A surface covered in charges is a demanding place to bind, because each charge taken out of water needs a new partner. This site on an Fe2OG dioxygenase domain-containing protein from a Rhodospirillaceae bacterium posed that problem: its helices and a short loop presented aspartates and glutamates alongside an arginine and a few nonpolar side chains. The binder was a 118-residue nanobody, and a script chose the swaps. All structures and binding effects described here were computed, and none was measured in a laboratory.

Target sequence: MRLSASETLLLFPTVLHVTRYREAQDLNFELKSTIDSLRRTILGTPPVEFGCTMFSTMVTEPSLHTRDSLAELVRFVLNEVSSFADVMDYDAPDVAISKCWLNILGPGDSCDLHNDINGCVSGIYFVNSAATEGSRLQIHAPLGDEMIVIKKSKVSDLNVTEIFFDGEPGDLLLFPSHLMRSWTLNKSKNEQQMFLFTATIS

Starting nanobody: EVQLVESGGGLVQAGGSLRLSCAASGSTFSTILLRWYRQAPGKQRELVASIFSSGDANYVDSVKGRFTISRDNAENTLYLQMNSLKPEDTAVYYCWDFNPDPNGDDYWGQGTQVTVSS

Modelled complex:
């Protein structure tokens, strides 16, 4: 009996790099005090052009990475951006943070679909995790929606059009800046605090 | 290479005070972030207090109001003033200096023993 041979190829993978800071407890203890100070001293405005409603320093102070109070976080992020570059086999020894800002998703906050224009690598450092019914990060497939919706027996790596990432305290997520993301409605009574950044590899 | 040396430890009765000092040799402290840690026998090392270059200080709840972290930049020295000492404060106390180099390790002292007797 002759068997037919076929091969299914997966091309152009979307890359997410996830790591946890080993000293996150000590770092986050200090970061919580830093966040309290930043809230008192910096005007936070929602990035309304992205349909976001949360406190954000993205527009008013996108250079938090230059502050001594974030030096430990910056060191961790730079180290992990270098690791990301190694994973991607980039011949680019220099990494730098171009922007860093604070987002605080309070009760009732959300953020519509967006990406980081003019960025290379985007990152999210989770200071705390979402409570039950809190906001979740959605990451959307680059190729968009199907022209004809076909019923699927299950969701798989071959047919998924979005995923959720549920960060825990000390998690750092790195991904290409062009990747579309959104934040679901925070239906909880708790704040979700995170530092976001964009980085260059050259 | 930076080497950190703690001093000022010893035996003290409960309710007493000690002042710990940490000096850097061979170089100056980082100007960014300094910490005191402690480790009791059989326990994990824990953060006690931290101080940024701005003078902003943080304390864990168990020592807040009793301990004071401070820095003398002219003398390149970190201090921990420990008041109202309790037997639970008995530990080896370590000085720590942040290394901003992403490829380098942070700097640790060898530790100084603090023993609080009842």
């Amino acid at each position: 009996m002759r068997l037919s041979a076929s091969e299914t190829l997966l091309l152009f993978p979307t890359v997410l790099h996830v790591t946890r800071y080993r000293e996150a407890q000590d770092l986050n203890f200090e970061l919580k005090s830093t966040i309290d100070s930043l809230r008192r001293t910096i005007l936070g405005t929602p990035p309304v052009e992205f349909g976001c409603t949360m406190f954000s320093t993205m527009v008013t102070e996108p250079s938090l990475h230059t502050r001594d109070s974030l030096a430990e976080l910056v060191r961790f992020v730079l180290n992990e951006v270098s690791s990301f570059a190694d994973v991607m086999d980039y011949d680019a020894p220099d990494v730098a943070i171009s922007k860093c800002w604070l987002n605080i998703l309070g009760p009732g906050d959300s953020c519509d679909l967006h990406n980081d224009i003019n960025g290379c690598v985007s990152g999210i450092y989770f200071v705390n995790s979402a409570a039950t019914e809190g906001s979740r990060l959605q990451i959307h497939a680059p190729l968009g929606d199907e022209m004809i919706v076909i019923k699927k027996s299950k969701v798989s790596d071959l047919n998924v059009t979005e995923i959720f990432f549920d960060g825990e305290p000390g998690d750092l997520l790195l991904f290409p800046s062009h990747l579309m993301r959104s934040w679901t409605l925070n239906k909880s009574k708790n704040e979700q605090q995170m530092f976001l950044f964009t980085a260059t590899i050259s | 290479e930076v080497q950190l040396v703690e001093s000022g430890g010893g035996l003290v009765q409960a309710g007493g005070s000690l002042r710990l000092s940490c000096a850097a040799s061979g170089s100056t402290f980082s100007t960014i972030l300094l910490r005191w840690y402690r480790q009791a026998p059989g326990k994990q090392r824990e953060l006690v207090a931290s101080i940024f270059s701005s003078g902003d200080a943080n304390y864990v709840d168990s020592v807040k109001g009793r301990f004071t972290i401070s820095r003398d930049n002219a003398e390149n020295t970190l201090y921990l003033q420990m008041n109202s000492l309790k037997p639970e404060d008995t530990a080896v106390y370590y000085c720590w200096d942040f290394n901003p180099d992403p490829n380098g390790d942070d700097y640790w002292g060898q530790g100084t023993q603090v023993t609080v007797s009842s």

Numbering runs sequentially along each chain and follows no antibody scheme. In the starting model, binder R35 formed salt bridges with target E30 and E72, and binder D106 paired with target R75. The framework residues Y37 and L47 met the target around D26 and F29, and all three binding loops, the CDRs, made contact.

## Step 1: I32E/L33G/S50K/F98R

In CDR1, I32 lay against target D68 and A71, and L33 against E30. CDR2's S50 hydrogen-bonded to E30, while CDR3's F98 covered target A71, E72 and R75. With these swaps, the nanobody was predicted to bind far more loosely. It found no reliable placement. A glutamate beside D68 and an arginine beside R75 could both be repelled, though neither was tried alone.

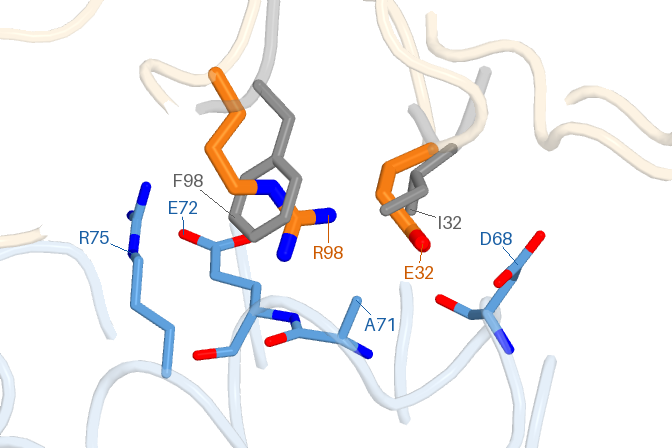
F98R and I32E overlaid on the earlier pose near target D68, A71, E72 and R75, with old side chains gray, new ones orange and target residues blue. Dashes in these pictures mark polar contacts in a single prediction; a bond that most other predictions lack is treated as absent in the text.

## Step 2: L34M/F52Y/S53K/N103R

In CDR2, F52 rested against target E30, D68 and S69, and S53 hydrogen-bonded to D68. L34 in CDR1 and N103 in CDR3 had no lasting contact. The change helped predicted binding, and this design became the running best.

Y52 stayed against D68 and S69, K53 only grazed D68, and M34 and R103 found no partners. Binder N58 gained a hydrogen bond to target E30, while I32 eased away from A71 and L33 from E30. The new bond may have helped, but no single swap could take the credit.

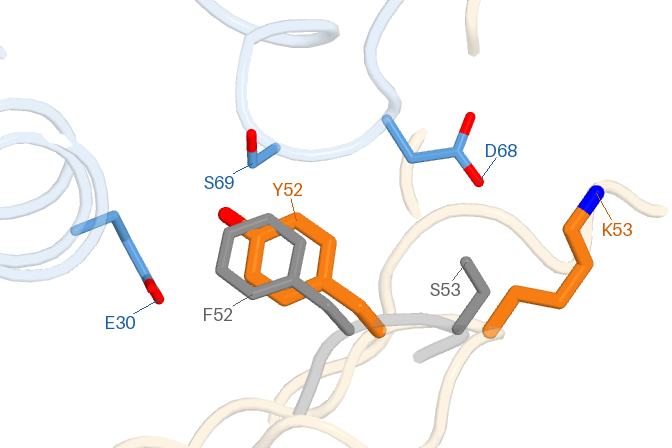
F52Y and S53K with target E30, D68 and S69.

## Step 3: Y52S

The newly installed Y52 leaned on the target's loop at D68 and S69. For complex formation, the computed consequence of this swap was a large loss. Serine made no consistent contact, and binder N58 lost its bond to E30. Reaching this loop probably takes a bulky side chain such as an aromatic ring.

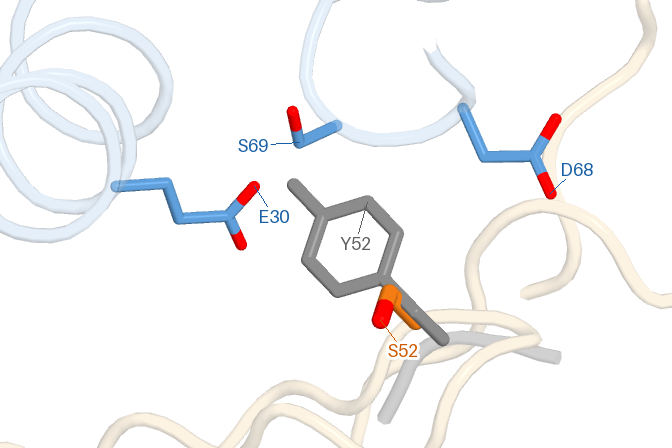
Y52S with target E30, D68 and S69.

## Step 4: I32V/K53S/D101S/D105E

Binder I32 contacted target D68, which K53 merely brushed. In CDR3, D101 skimmed target R75 and D105 had no regular partner. This variant was modelled as binding much more loosely. Its placement became uncertain, a result that these mostly marginal contacts did not explain.

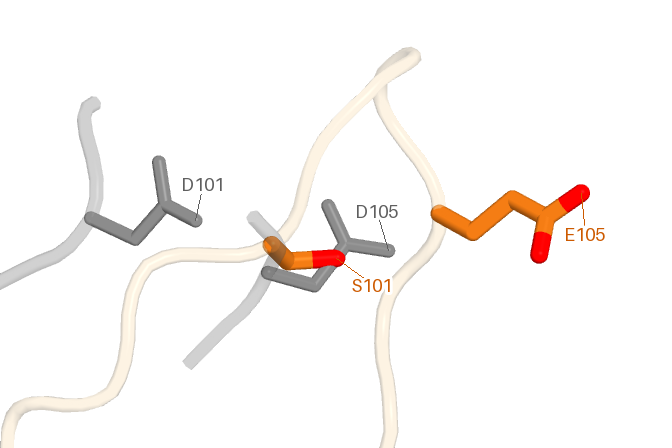
D101S and D105E overlaid on the earlier pose, with no target residue close enough to draw.

## Step 5: F98I

The ring of binder F98 lay across A71, E72 and R75 on a target helix. The F98I change hurt predicted binding badly, leaving no dependable complex. Isoleucine is also nonpolar, so greasiness alone was apparently insufficient. A shorter, branched chain may be unable to cover the alanine and the carbon stems of its charged neighbors.

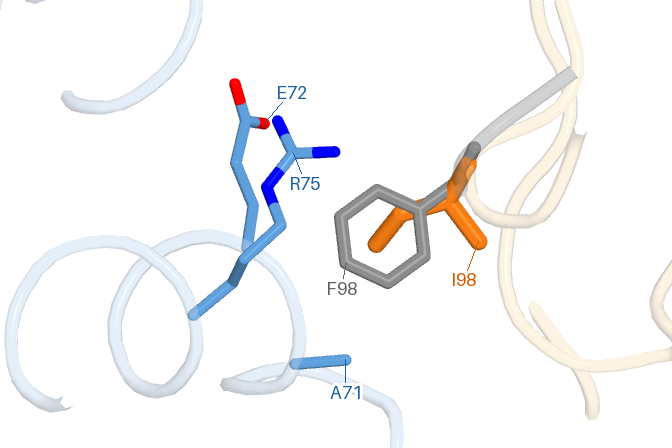
F98I overlaid on the earlier pose, with target A71, E72 and R75.

## Step 6: S50N

The hydroxyl of binder S50 hydrogen-bonded to target E30. The swap made essentially no difference to predicted binding, and the running best kept serine. Asparagine sat against E30 without that bond, and binder N58 lost its own bond to E30. Close contact from a larger polar group may have compensated.

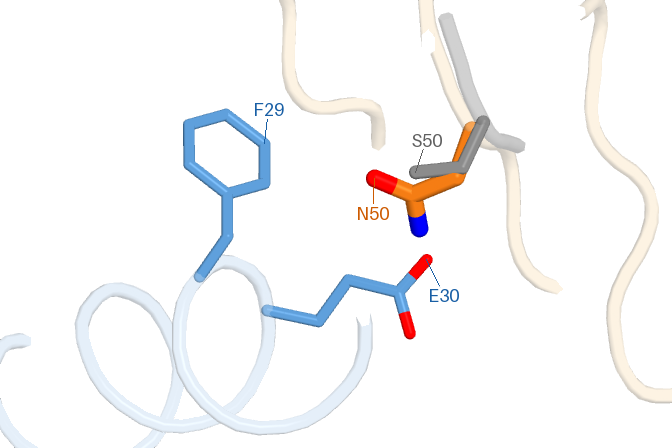
S50N with target F29 and E30.

## Step 7: Y52F/Y59W/F98N/P102S

In CDR2, Y52 met target D68 and S69, and Y59 grazed F29. In CDR3, F98 covered its helical patch and P102 touched target R75 and N79. The resulting nanobody was expected to bind far more loosely, and it could not be placed with confidence. Trading both CDR3 rings for small polar groups plausibly undermined the contact with that helix.

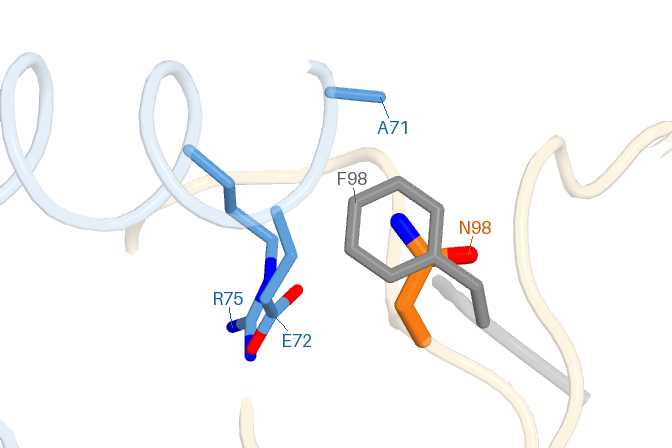
F98N with target A71, E72 and R75.

## Step 8: I32V/R35K/Y52F/D101G

CDR1's R35 bridged target E30 and E72. Binder I32 and Y52 lay on the D68 loop, and D101 brushed target R75. The change severely hurt modelled binding, and no trustworthy arrangement emerged. Lysine keeps the charge but lacks arginine's broad, forked tip, which may be needed to span both glutamates. The other swaps could also have contributed.

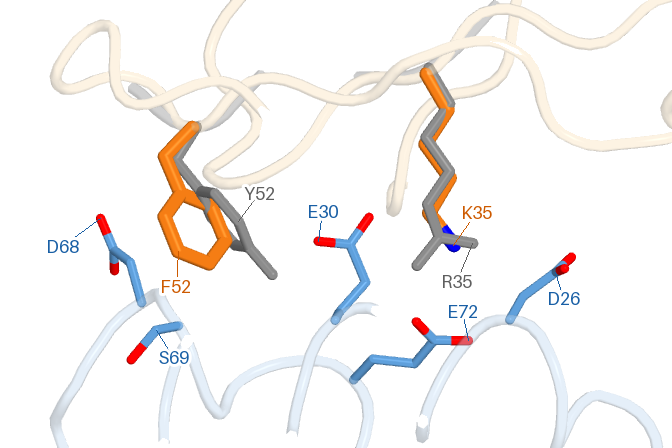
R35K and Y52F overlaid on the earlier pose, with target D26, E30, D68, S69 and E72.

## Step 9: L33Q/M34L/P100D/D105E

Binder L33 lightly touched target E72, and CDR3's P100 did the same with R75. M34 and D105 had no stable contacts. The predicted consequence for the complex was a large loss.

Q33 skimmed E30 and E72, while the other new residues held no contact. The whole nanobody shifted, breaking R35's salt bridge to E30 and pulling binder P102 and the backbone of N99 off R75. Peripheral residues may therefore help position the central ones.

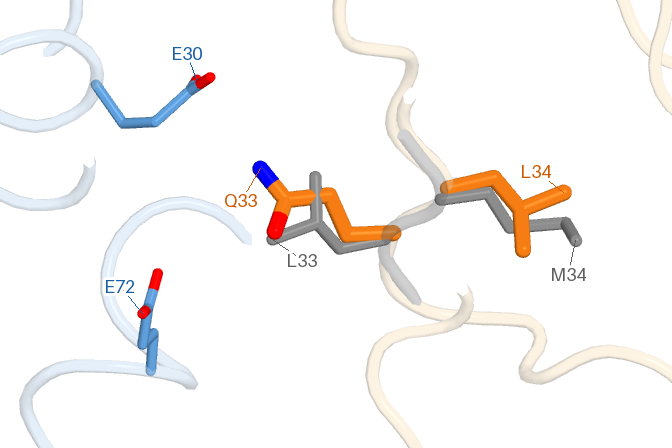
L33Q and M34L with target E30 and E72.

## Step 10: I32R/R35N/Y52R/P100E

Binder I32 and Y52 met the target's D68 loop, R35 paired with E30 and E72, and P100 grazed R75. With these swaps, computed binding was far looser and the pose unreliable. Arginines near an aspartate can be favorable, but here they probably could not make up for removing the ring and the existing salt bridges.

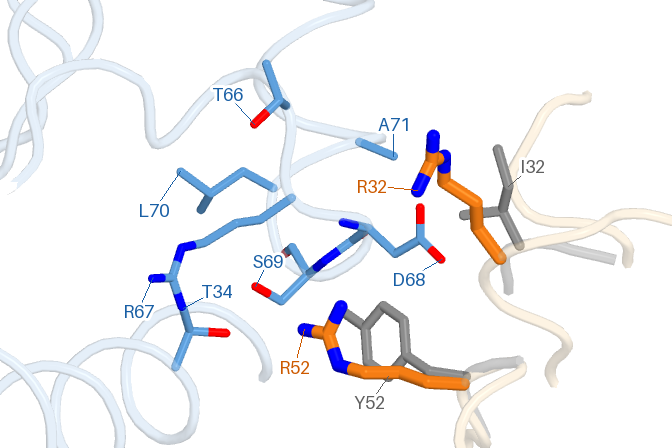
Y52R and I32R overlaid on the earlier pose, with target T34, T66, R67, D68, S69, L70 and A71.

## Step 11: T31S/M34L/K53S/R103S

Binder K53 brushed target D68, whereas CDR1's T31 and M34 and CDR3's R103 had no persistent contacts. The change was roughly neutral for predicted binding and was not kept. S53 regained its hydrogen bond to D68, and Y52 gained one to target E30. Of the step 2 swaps only F52Y remained, which suggested that the other three were dispensable.

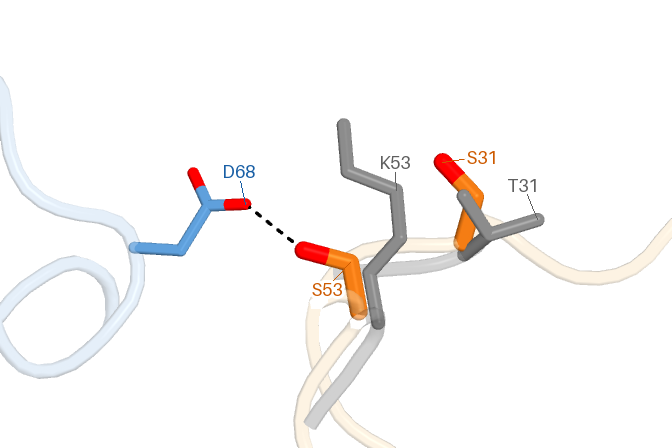
K53S and T31S with target D68.

## Step 12: K53N/N58R/F98Y/D101E

CDR2's N58 rested on target F29 and hydrogen-bonded to E30 and S33. Binder F98 covered the helix, while K53 and D101 just reached D68 and R75, respectively. The modelled consequence was a large loss of binding, with no settled pose. Arginine may have been too long for N58's niche, or tyrosine's hydroxyl may have fitted poorly at position 98.

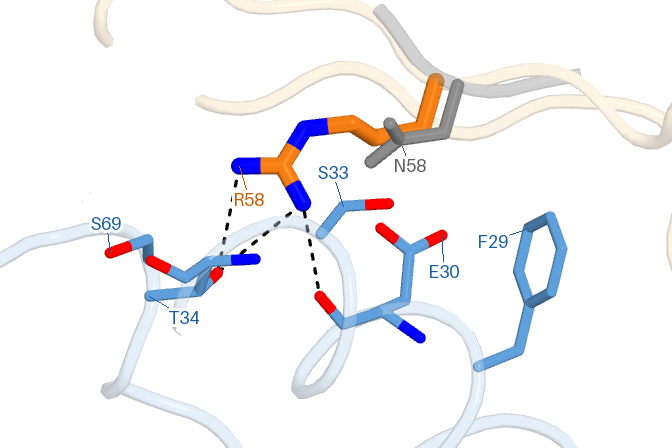
N58R with target F29, E30, S33, T34 and S69.

## Step 13: L33Y/Y52E/D101E/D106F

CDR3's D106 formed a salt bridge with target R75, and Y52 lay against D68 and S69. Binder L33 and D101 had glancing contacts with E72 and R75. This nanobody was predicted to bind much more loosely, and its position was unresolved. Likely causes included removing R75's charge partner and putting an acid beside D68.

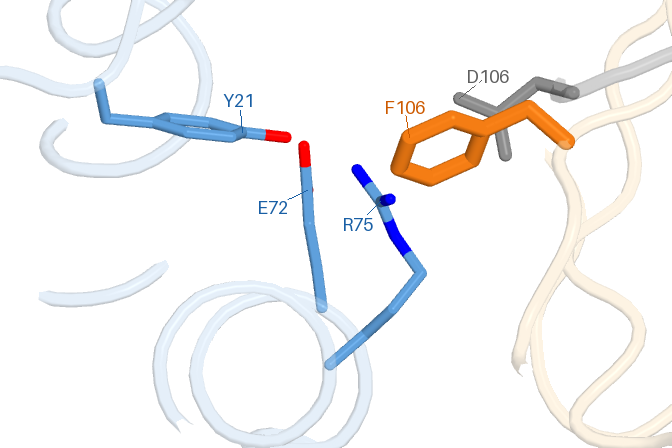
D106F with target Y21, E72 and R75.

## Step 14: I32D/K53S/N99S/P100K

Binder I32 contacted target D68, with K53 at its fringe. The backbone of N99 hydrogen-bonded to target R75, which P100 skimmed. The change greatly hurt computed binding.

The contacts alone did not explain this. S99 kept the backbone bond, S53 bonded to D68, Y52 bonded to E30, and D32 lay against D68 and A71. Like charges may have been the trouble, with D32 next to D68 and K100 grazing R75.

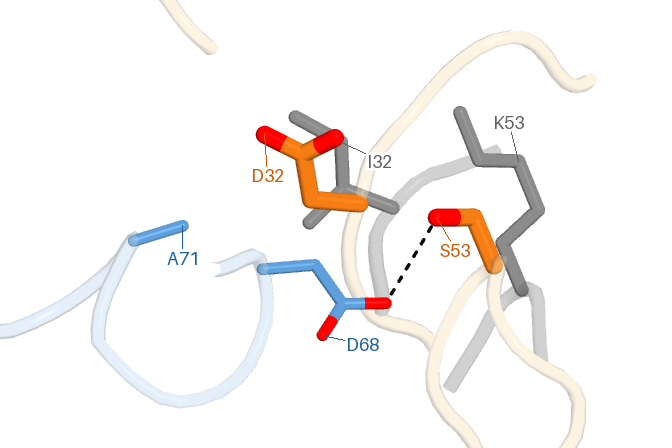
I32D and K53S with target D68 and A71.

## Step 15: F98W

Binder F98 still spanned target A71, E72 and R75. For complex formation, tryptophan brought a large predicted loss, with no convincing placement. Its double ring may be too big. Together with F98I, this suggested that the patch selects for size and shape.

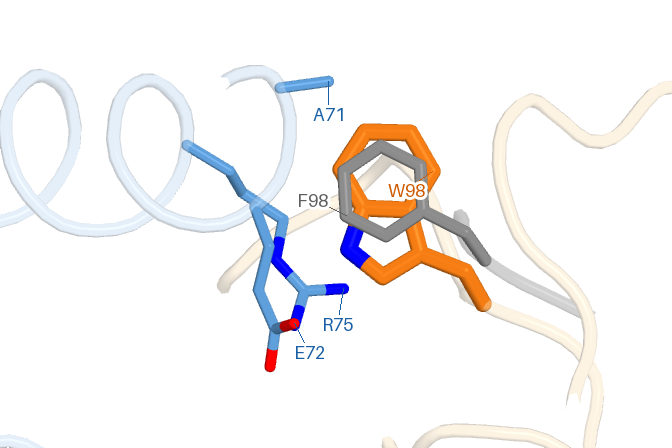
F98W with target A71, E72 and R75.

## Step 16: S50A

Binder S50 offered its hydroxyl to target E30. With alanine there, the nanobody was expected to bind more loosely. A50 hardly reached E30, although Y52 picked up a hydrogen bond to it. Since asparagine had been tolerated without serine's bond, the position seemed to favor a polar group in contact with the glutamate.

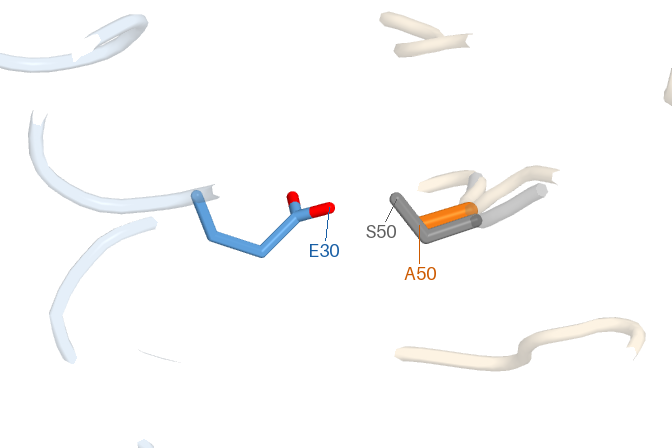
S50A with target E30.

## Step 17: T31G

T31 sat in CDR1 without a consistent target contact. The T31G change helped predicted binding and was kept. Glycine made no lasting contact either, but binder Y52 gained a hydrogen bond to the backbone of target S69. Glycine's flexibility may have let the neighboring loops settle more favorably.

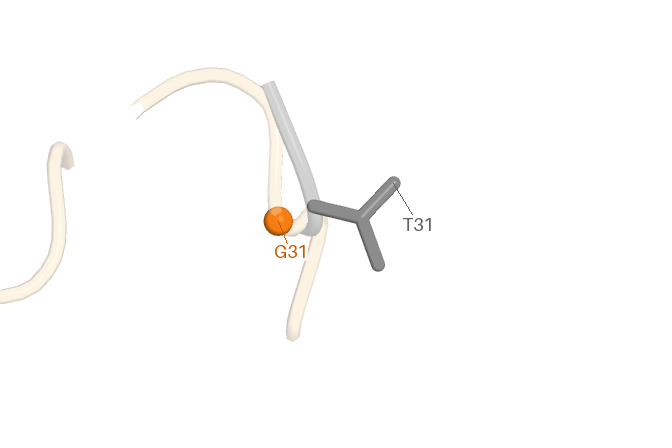
T31G, with no target residue close enough to draw.

## What the target wants

The best design overall carried T31G/L34M/F52Y/S53K/N103R. It had a confidently modelled interface and was predicted to bind far better than the start.

Final nanobody: EVQLVESGGGLVQAGGSLRLSCAASGSTFSGILMRWYRQAPGKQRELVASIYKSGDANYVDSVKGRFTISRDNAENTLYLQMNSLKPEDTAVYYCWDFNPDPRGDDYWGQGTQVTVSS

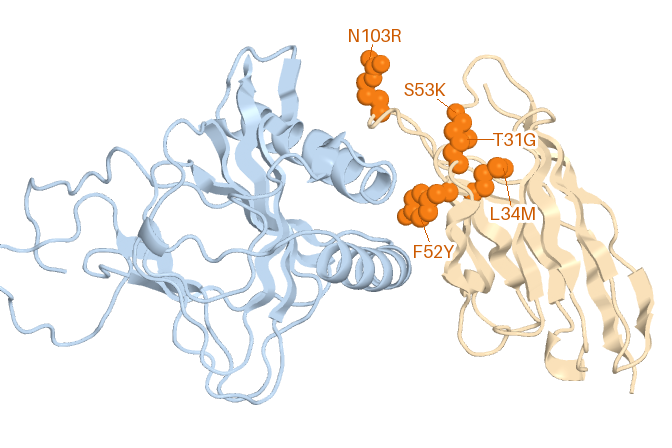
The final complex, with the target pale blue, the binder pale orange and side chains that differ from the start as orange spheres.

The predictions favor a binder built around two rings: phenylalanine at 98 across target A71, E72 and R75, and tyrosine at 52 against D68 and S69. Single swaps support both, along with a small polar residue at 50 beside target E30 and glycine at 31.

The remaining preferences are less certain, because they rest on grouped swaps and modelled contacts. They point to binder R35 between target E30 and E72, N58 bonding to E30 and S33, and uncharged I32 beside D68. Binder D106, P102 and the N99 backbone surround target R75. Framework Y37, L47 and V60 cover the target's D26 and F29 region, though they were never varied.

The predictions argue against reshaping the ring at 98 or shrinking the one at 52. They also suggest preserving the salt bridges and keeping like charges away from target D68 and R75, even when a model shows the side chains in close contact.